# Recognition of a CopG Domain Protein by a Helical Minibinder

The target was an archaeal ribbon-helix-helix CopG domain-containing protein: MMGKVISVRIDKNLERQIDLMAAEMGKEQSEIVRNLLTNGTIYLAIKGYAEGRFSIGKAAYLANIPLSEFMDLVMDLGIKSKINKDDLLEGYDYLDSFFKK

The starting design was a 94-residue minibinder: NKGKRPISRRAYRRLKRKLYRLVRKLNELLQQLYDEGPSFVDLDVLREVMEENREVTEELEEYDSSQPMVEELLTIILLIMEVLIEIASAVENN

The predicted pose of the binder on its target:
């Protein structure tokens, strides 16, 4: 299945970095670009979550990875949940009251 | 800020027991939500969270779980709660 062609102008600094990565990793430039775009969406999703702009569910969706994998990634990077451990019982009480109706 | 030091053995056992009770209650809430199946909730996402919660429960049942592992499990539990709170908020706004 073929995707869409997207044209983007890049400056010489970015072009040079792509060339350096291709040489270092022994890969074609096009493969490096595709990997950068794929990982870039994951990075932006993580950053948005960490900064509070994205809920965890929205962030996983934007990263286009399963929620469980996104949670593992958040944990591995040391990004803290929006619910701190001191508020754990308050969060549970909220959920318990919600589901009792 | 990096000041998390090991807690006493007694406090550690109490924390582990509290977390175990919490994940069991979270499983009840997750199961109830799955069974009711509100149309705006992605059941595949919910199943993934239920699987994570089950794994955390199994790890907390182990007698010799290390304190660093239990702290990692706490992080996962908080993320699971975050998902449930997000879903609950969506229900209230519909």
């Amino acid at each position: 299945m073929m995707g869409k062609v997207i044209s983007v102008r890049i400056d010489k600094n970015l072009e040079r970095q792509i060339d350096l990565m291709a040489a270092e990793m022994g890969k074609e430039q096009s493969e490096i670009v595709r990997n950068l775009l794929t990982n870039g969406t994951i990075y932006l999703a993580i950053k948005g979550y960490a900064e509070g702009r994205f809920s965890i569910g929205k962030a996983a969706y934007l990263a286009n990875i399963p929620l469980s994998e996104f949670m593992d990634l958040v944990m591995d990077l040391g990004i803290k949940s929006k619910i701190n451990k001191d508020d754990l019982l308050e969060g549970y009480d909220y959920l318990d009251s919600f589901f009792k109706k | 800020n990096k000041g998390k030091r090991p807690i006493s053995r007694r406090a550690y056992r109490r924390l582990k027991r509290k977390l175990y009770r919490l994940v069991r209650k979270l499983n009840e809430l997750l199961q109830q939500l799955y069974d009711e199946g509100p149309s705006f909730v992605d059941l595949d996402v919910l199943r993934e969270v239920m699987e994570e919660n089950r794994e955390v429960t199994e790890e907390l049942e182990e007698y010799d779980s290390s304190q660093p592992m239990v702290e990692e499990l706490l992080t996962i539990i908080l993320l699971i709660m975050e998902v449930l709170i997000e879903i609950a908020s969506a229900v209230e706004n519909n």

The target's site offered two hydrophobic patches, one around Leu67, Met71 and Met75, the other around Leu88, Tyr92, Leu95 and Phe99. The binder's third helix spanned both, and its first helix helped cover the latter. Binder Glu82 hydrogen-bonded to target Tyr49 and Ser81, and binder Glu86 to target Ser55 and the Gly57 backbone.

All structures and binding outcomes here were computed from modelled interfaces, not measured.

## 1. E86N + E92F

The candidate carrying E86N + E92F was predicted to bind more loosely than the starting design. Both mutations lay on helix 3, where Glu86 had supplied hydrogen bonds and Glu92 had touched target Phe98. The complex could not be modelled reliably, and neither mutation could be singled out.

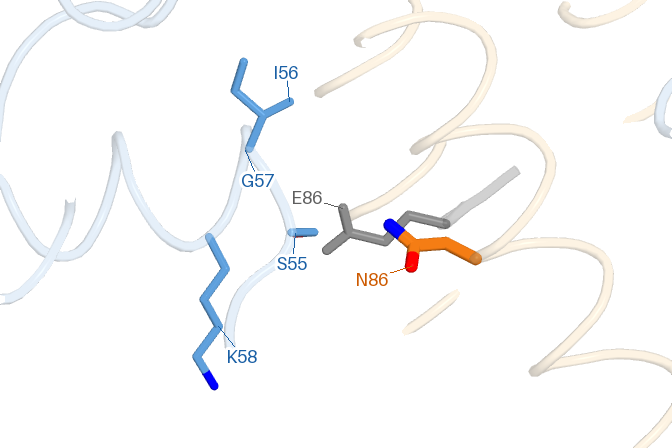
E86N near target Ser55 and Gly57, with the old side chain gray, the new one orange and target residues blue. In every panel, a dashed line is a polar contact in that particular model; some don't hold up in repeat predictions, and the text doesn't count them.

## 2. E72V

The E72V variant brought no predicted gain or loss and was set aside. On helix 3, valine rested against target Met75, which glutamate had only grazed, but the added contact apparently mattered little.

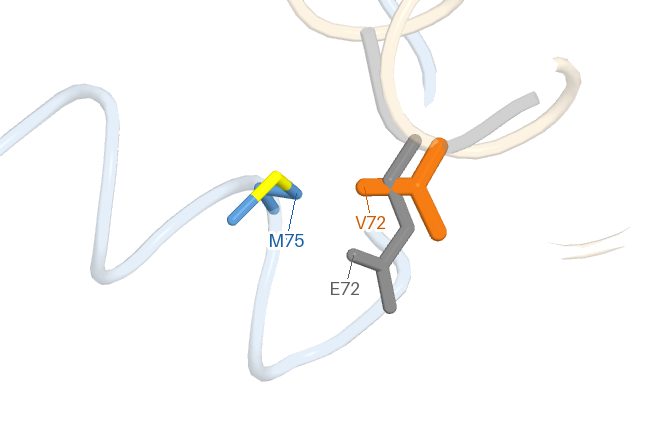
E72V beside target Met75.

## 3. E52D + E82D

The predicted effect of E52D + E82D on binding was detrimental. Glu52, on helix 2, had sat near the like-charged target Asp72, while Glu82 had reached target Tyr49 and Ser81. Aspartate keeps the charge but may have been too short for those hydrogen bonds; no dependable structure emerged to check this.

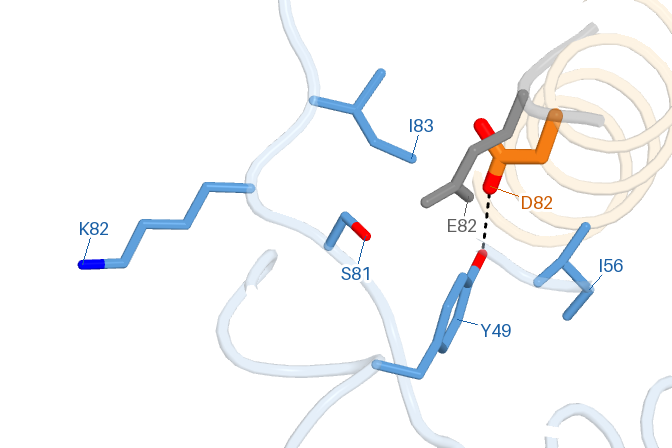
E82D near target Tyr49 and Ser81.

## 4. L79K + E86S

With L79K + E86S in the binder, predicted binding went down. Leu79, on helix 3, had nestled against target Met71, Val74 and Ser81. The new placement was uncertain, but either a charge in that largely nonpolar setting or a shorter side chain at 86 could have been costly.

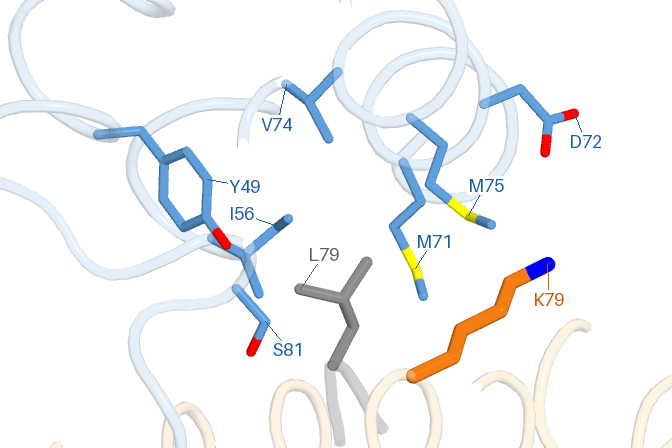
L79K near target Met71, Val74 and Ser81.

## 5. E72D + L78F

When E72D + L78F was applied, binding was expected to fall. Glu72 had made little contact, whereas Leu78, also on helix 3, had fitted against target Ile83, Lys85 and Leu88. Phenylalanine may have crowded that space, although the model was too uncertain to tell.

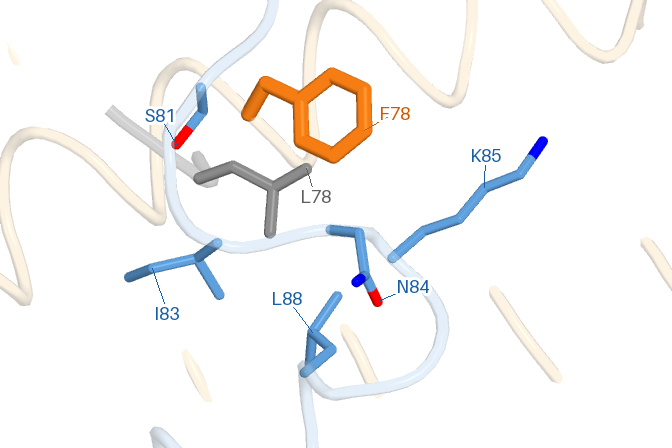
L78F laid onto the earlier design's pose, near target Ile83, Lys85 and Leu88.

## 6. I85L

The I85L variant's predicted affinity rose above that of the starting design, making it the best design so far. On helix 3, leucine met target Ile83, Tyr94 and Leu95, just as isoleucine had. Its different branching may have fitted better, but the contacts alone did not explain the gain.

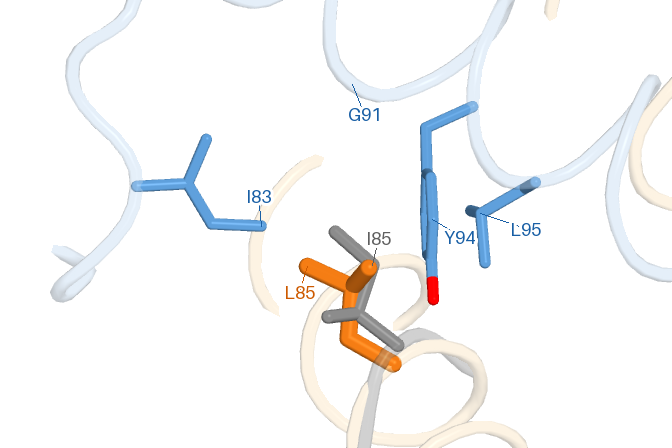
I85L among target Ile83, Tyr94 and Leu95.

## 7. E82Q + L85I

The candidate carrying E82Q + L85I was predicted to bind far more loosely than the best design so far. It undid the favorable leucine and removed the charge facing target Tyr49 and Ser81, leaving no trustworthy binding arrangement. An amide may accept hydrogen bonds from those hydroxyls less well than a carboxylate.

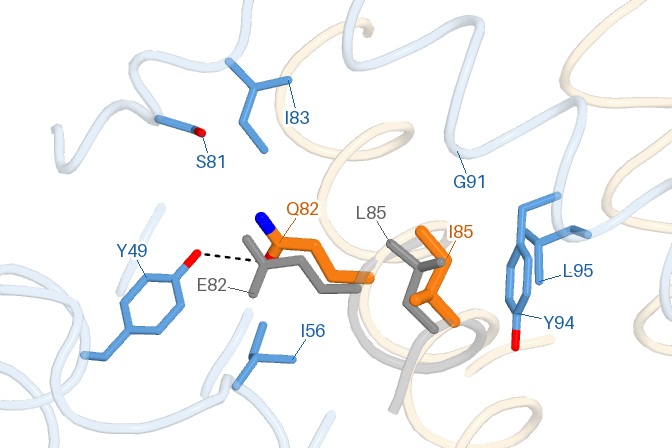
E82Q + L85I near target Tyr49, Ser81, Tyr94 and Leu95.

## 8. V49I + E86Q

The V49I + E86Q variant was dropped, with weaker predicted binding. On helix 2, isoleucine engaged target Leu67 and Met71, where valine had only brushed the former. Gln86, however, lost the hydrogen bonds to target Ser55 and Gly57, which plausibly outweighed the extra packing.

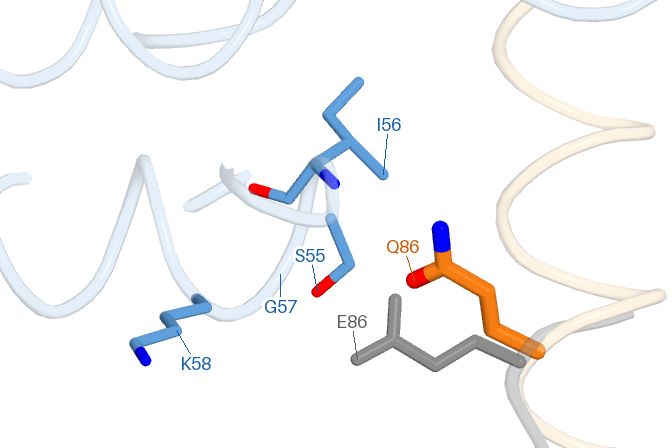
E86Q beside target Ser55, Ile56 and Gly57.

## 9. E82R + E86V

The predicted effect of E82R + E86V was strongly detrimental. Both hydrogen-bonding glutamates were replaced, and the binder found no convincing position. Neither new side chain can stand in as an acceptor, a likely reason for the loss.

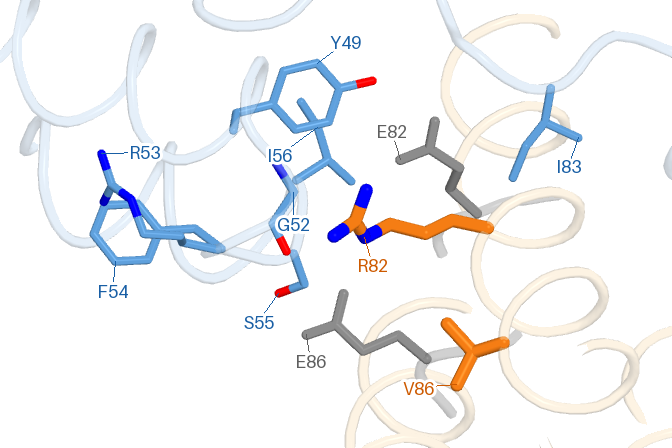
E82R + E86V near target Tyr49, Ser55 and Ile56.

## 10. N27H

With N27H in the binder, predicted binding declined. Neither residue at this helix 1 position held a consistent target contact. Elsewhere, binder Leu29 gained contact with target Asp96 and binder Glu52 lost contact with target Met71, without clearly explaining the result.

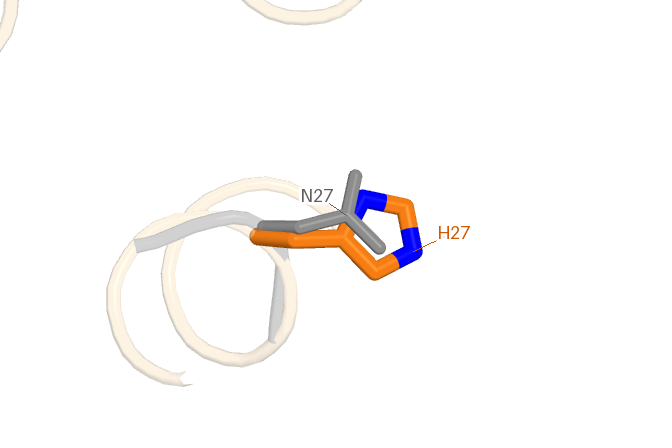
N27H, with no target residue close enough to be drawn.

## 11. I76F + E82W

When I76F + E82W was applied, binding was expected to rise greatly, and this became the best design so far. On helix 3, Phe76 retained isoleucine's partners, target Met71 and Met75, and aromatic rings generally pair well with methionine. Trp82 gave up glutamate's hydrogen bonds and merely skimmed target Ile56.

The binder also shifted. On helix 1, Leu22 and Lys25 left the patch around target Tyr92, while Tyr20 hydrogen-bonded to target Asp72 and Val23 met target Leu67 and Ser68. The gain may have come from this rearrangement, but neither mutation was tested alone.

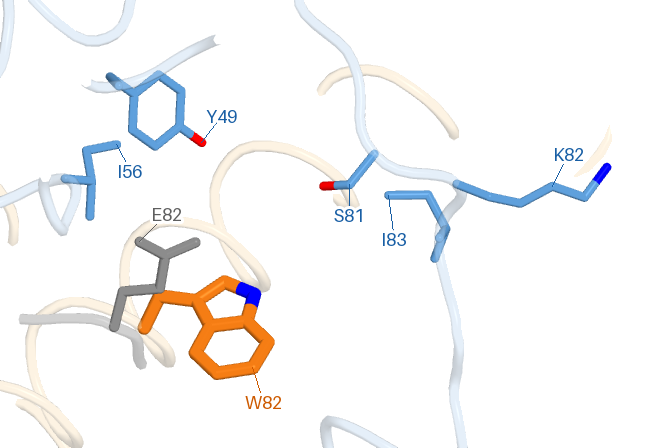
E82W near target Tyr49, Ile56 and Ser81.

## 12. M50W + V83R

The M50W + V83R variant's predicted affinity sank far below that of the best design so far. Met50, on helix 2, had lain against target Tyr92, Leu95 and Phe99, and Val83, on helix 3, against target Leu67. No reliable complex emerged; excess bulk at one hydrophobic patch or charge at the other could have been responsible.

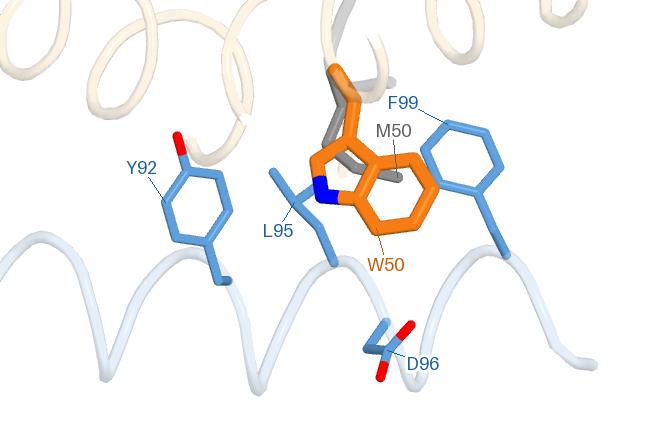
M50W among target Tyr92, Leu95 and Phe99.

## 13. L79V + M81N

The candidate carrying L79V + M81N was predicted to be a looser binder. Val79 still reached target Ile56 and Met71. Nearby on helix 3, Met81 had covered target Leu88, Gly91, Tyr92 and Leu95, but asparagine kept only the first, suggesting a cost in hydrophobic burial.

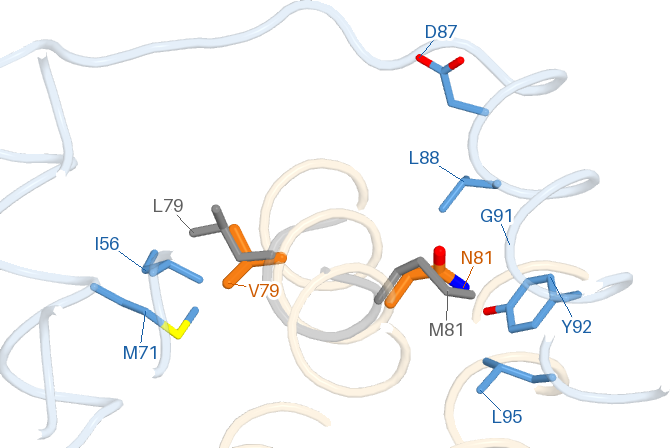
L79V + M81N near target Ile56, Met71, Leu88 and Tyr92.

## 14. R54L + L79V

The R54L + L79V variant was discarded, with poorer predicted binding. On helix 2, Leu54 preserved arginine's contacts with target Tyr92 but lost its salt bridge to target Asp96. The smaller Val79 this time lost target Ile56. Either loss could have contributed.

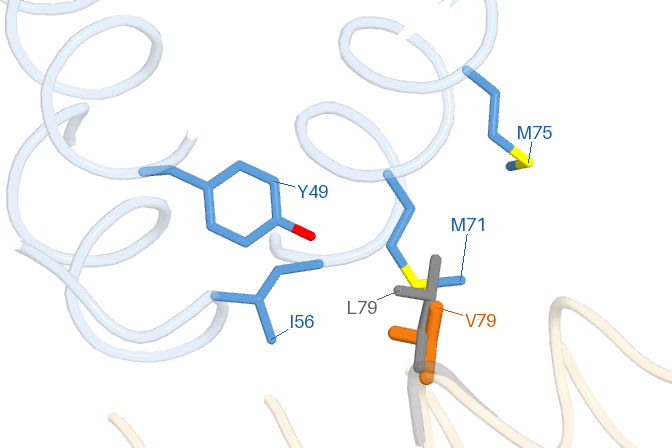
L79V near target Ile56 and Met71.

## 15. E71A

The predicted effect of E71A was neutral, and it was not retained. Glu71, on helix 3, had scarcely reached target Ile83, and alanine made no lasting contact, so little seemed to be at stake.

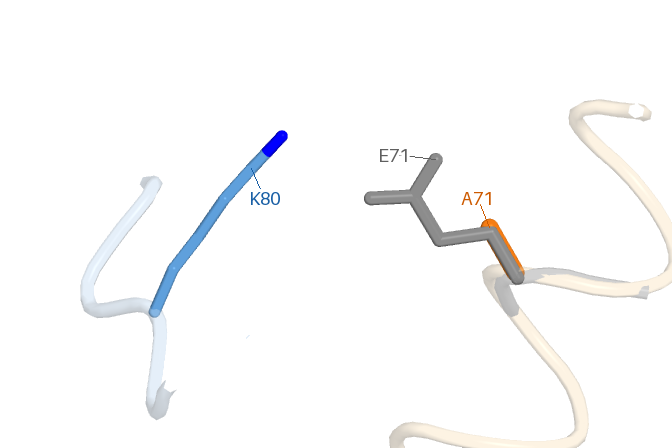
E71A near target Lys80.

## 16. N53Q

With N53Q in the binder, predicted binding stayed put, as did the best design so far. On helix 2, glutamine kept a hydrogen bond to target Tyr92 and added packing against it. Backbone hydrogen bonds from binder positions 53 and 54 to that tyrosine disappeared, perhaps an even trade.

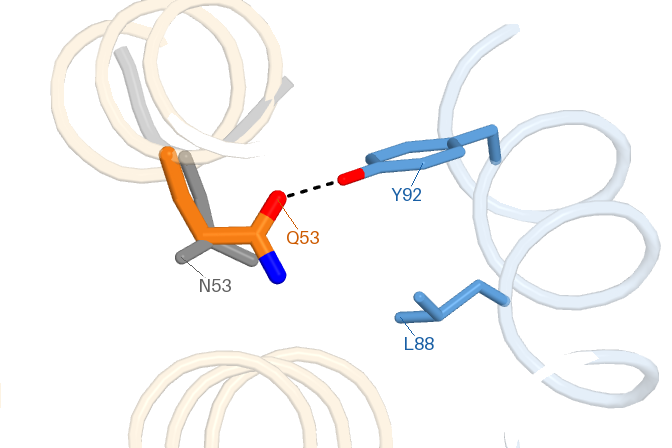
N53Q beside target Leu88 and Tyr92.

## 17. Y34L + F76Y

When Y34L + F76Y was applied, binding was expected to fall sharply. On helix 1, Leu34 kept tyrosine's contact with target Tyr61 but lost target Lys58. Tyr76 retained both target methionines and added a hydrogen bond to target Asp72. Binder Leu26 and Leu30 also parted from target Leu67, so looser packing along helix 1 may have outweighed the new bond.

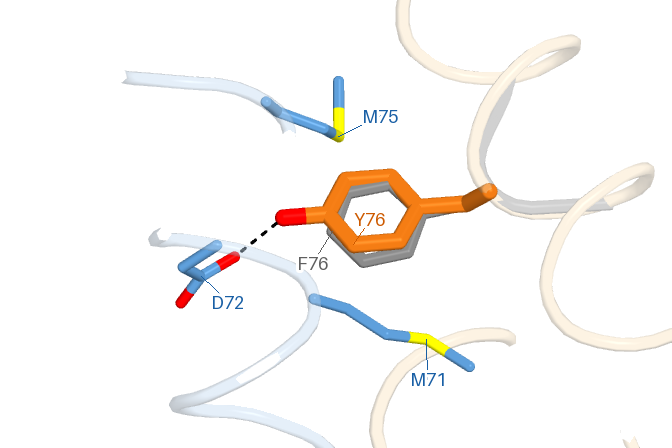
F76Y near target Met71, Asp72 and Met75.

## 18. N53Q + W82E

The N53Q + W82E variant's predicted affinity rose above that of the best design so far, and both mutations were kept. Gln53 again engaged target Tyr92. Where tryptophan had hardly made contact, Glu82 recovered hydrogen bonds to target Tyr49, Ser81 and the Lys82 backbone. Since N53Q alone had been neutral, the restored glutamate probably supplied the gain.

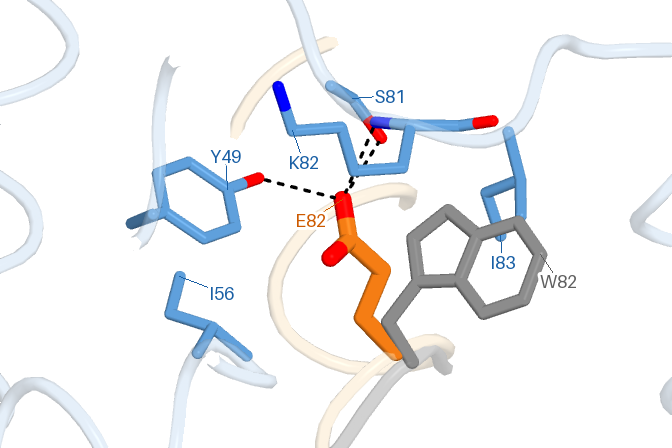
W82E among target Tyr49, Ser81 and Lys82.

## What this target wants from a binder

Candidate 18, differing from the start by N53Q + I76F + I85L, was the best overall and was predicted to bind far better than the starting design: NKGKRPISRRAYRRLKRKLYRLVRKLNELLQQLYDEGPSFVDLDVLREVMEEQREVTEELEEYDSSQPMVEELLTFILLIMEVLLEIASAVENN

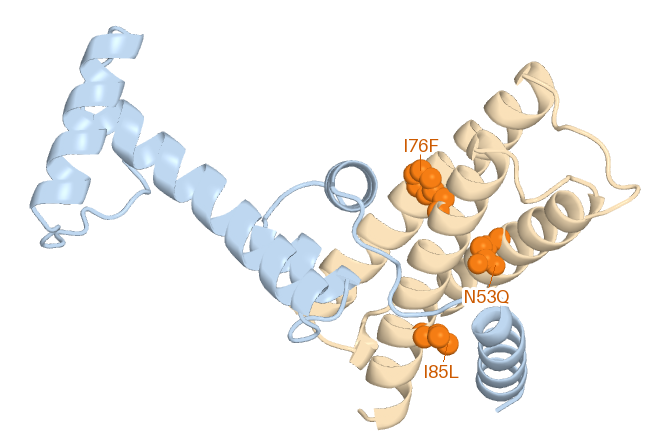
The final complex, with the target pale blue, the binder pale orange and the side chains of N53Q + I76F + I85L as orange spheres.

The predictions favored a third helix with glutamates set among hydrophobic side chains. Glu82 accepted hydrogen bonds from target Tyr49 and Ser81, and Glu86 from target Ser55 and the nearby backbone. Phe76 and Leu79 covered target Met71 and Met75, while Leu78, Met81 and Leu85 lined the target surface from Ile83 to Leu95.

In the favored arrangement, helix 1 lay against target Tyr61 and Leu67, and helix 2 brought Met50 to target Leu95 and Phe99 and Arg54 to target Asp96. This arrangement survived the removal of Trp82, suggesting that Phe76 helped sustain it.

The predictions disfavored candidates that replaced Glu86, put charge at binder positions 79 or 83, enlarged Met50 or Leu78, or shortened Tyr34, Arg54, Leu79 or Met81, although each of these warnings rests on paired mutations. An added contact was not enough by itself: the models favored hydrophobic fit across all three helices with both glutamates in place.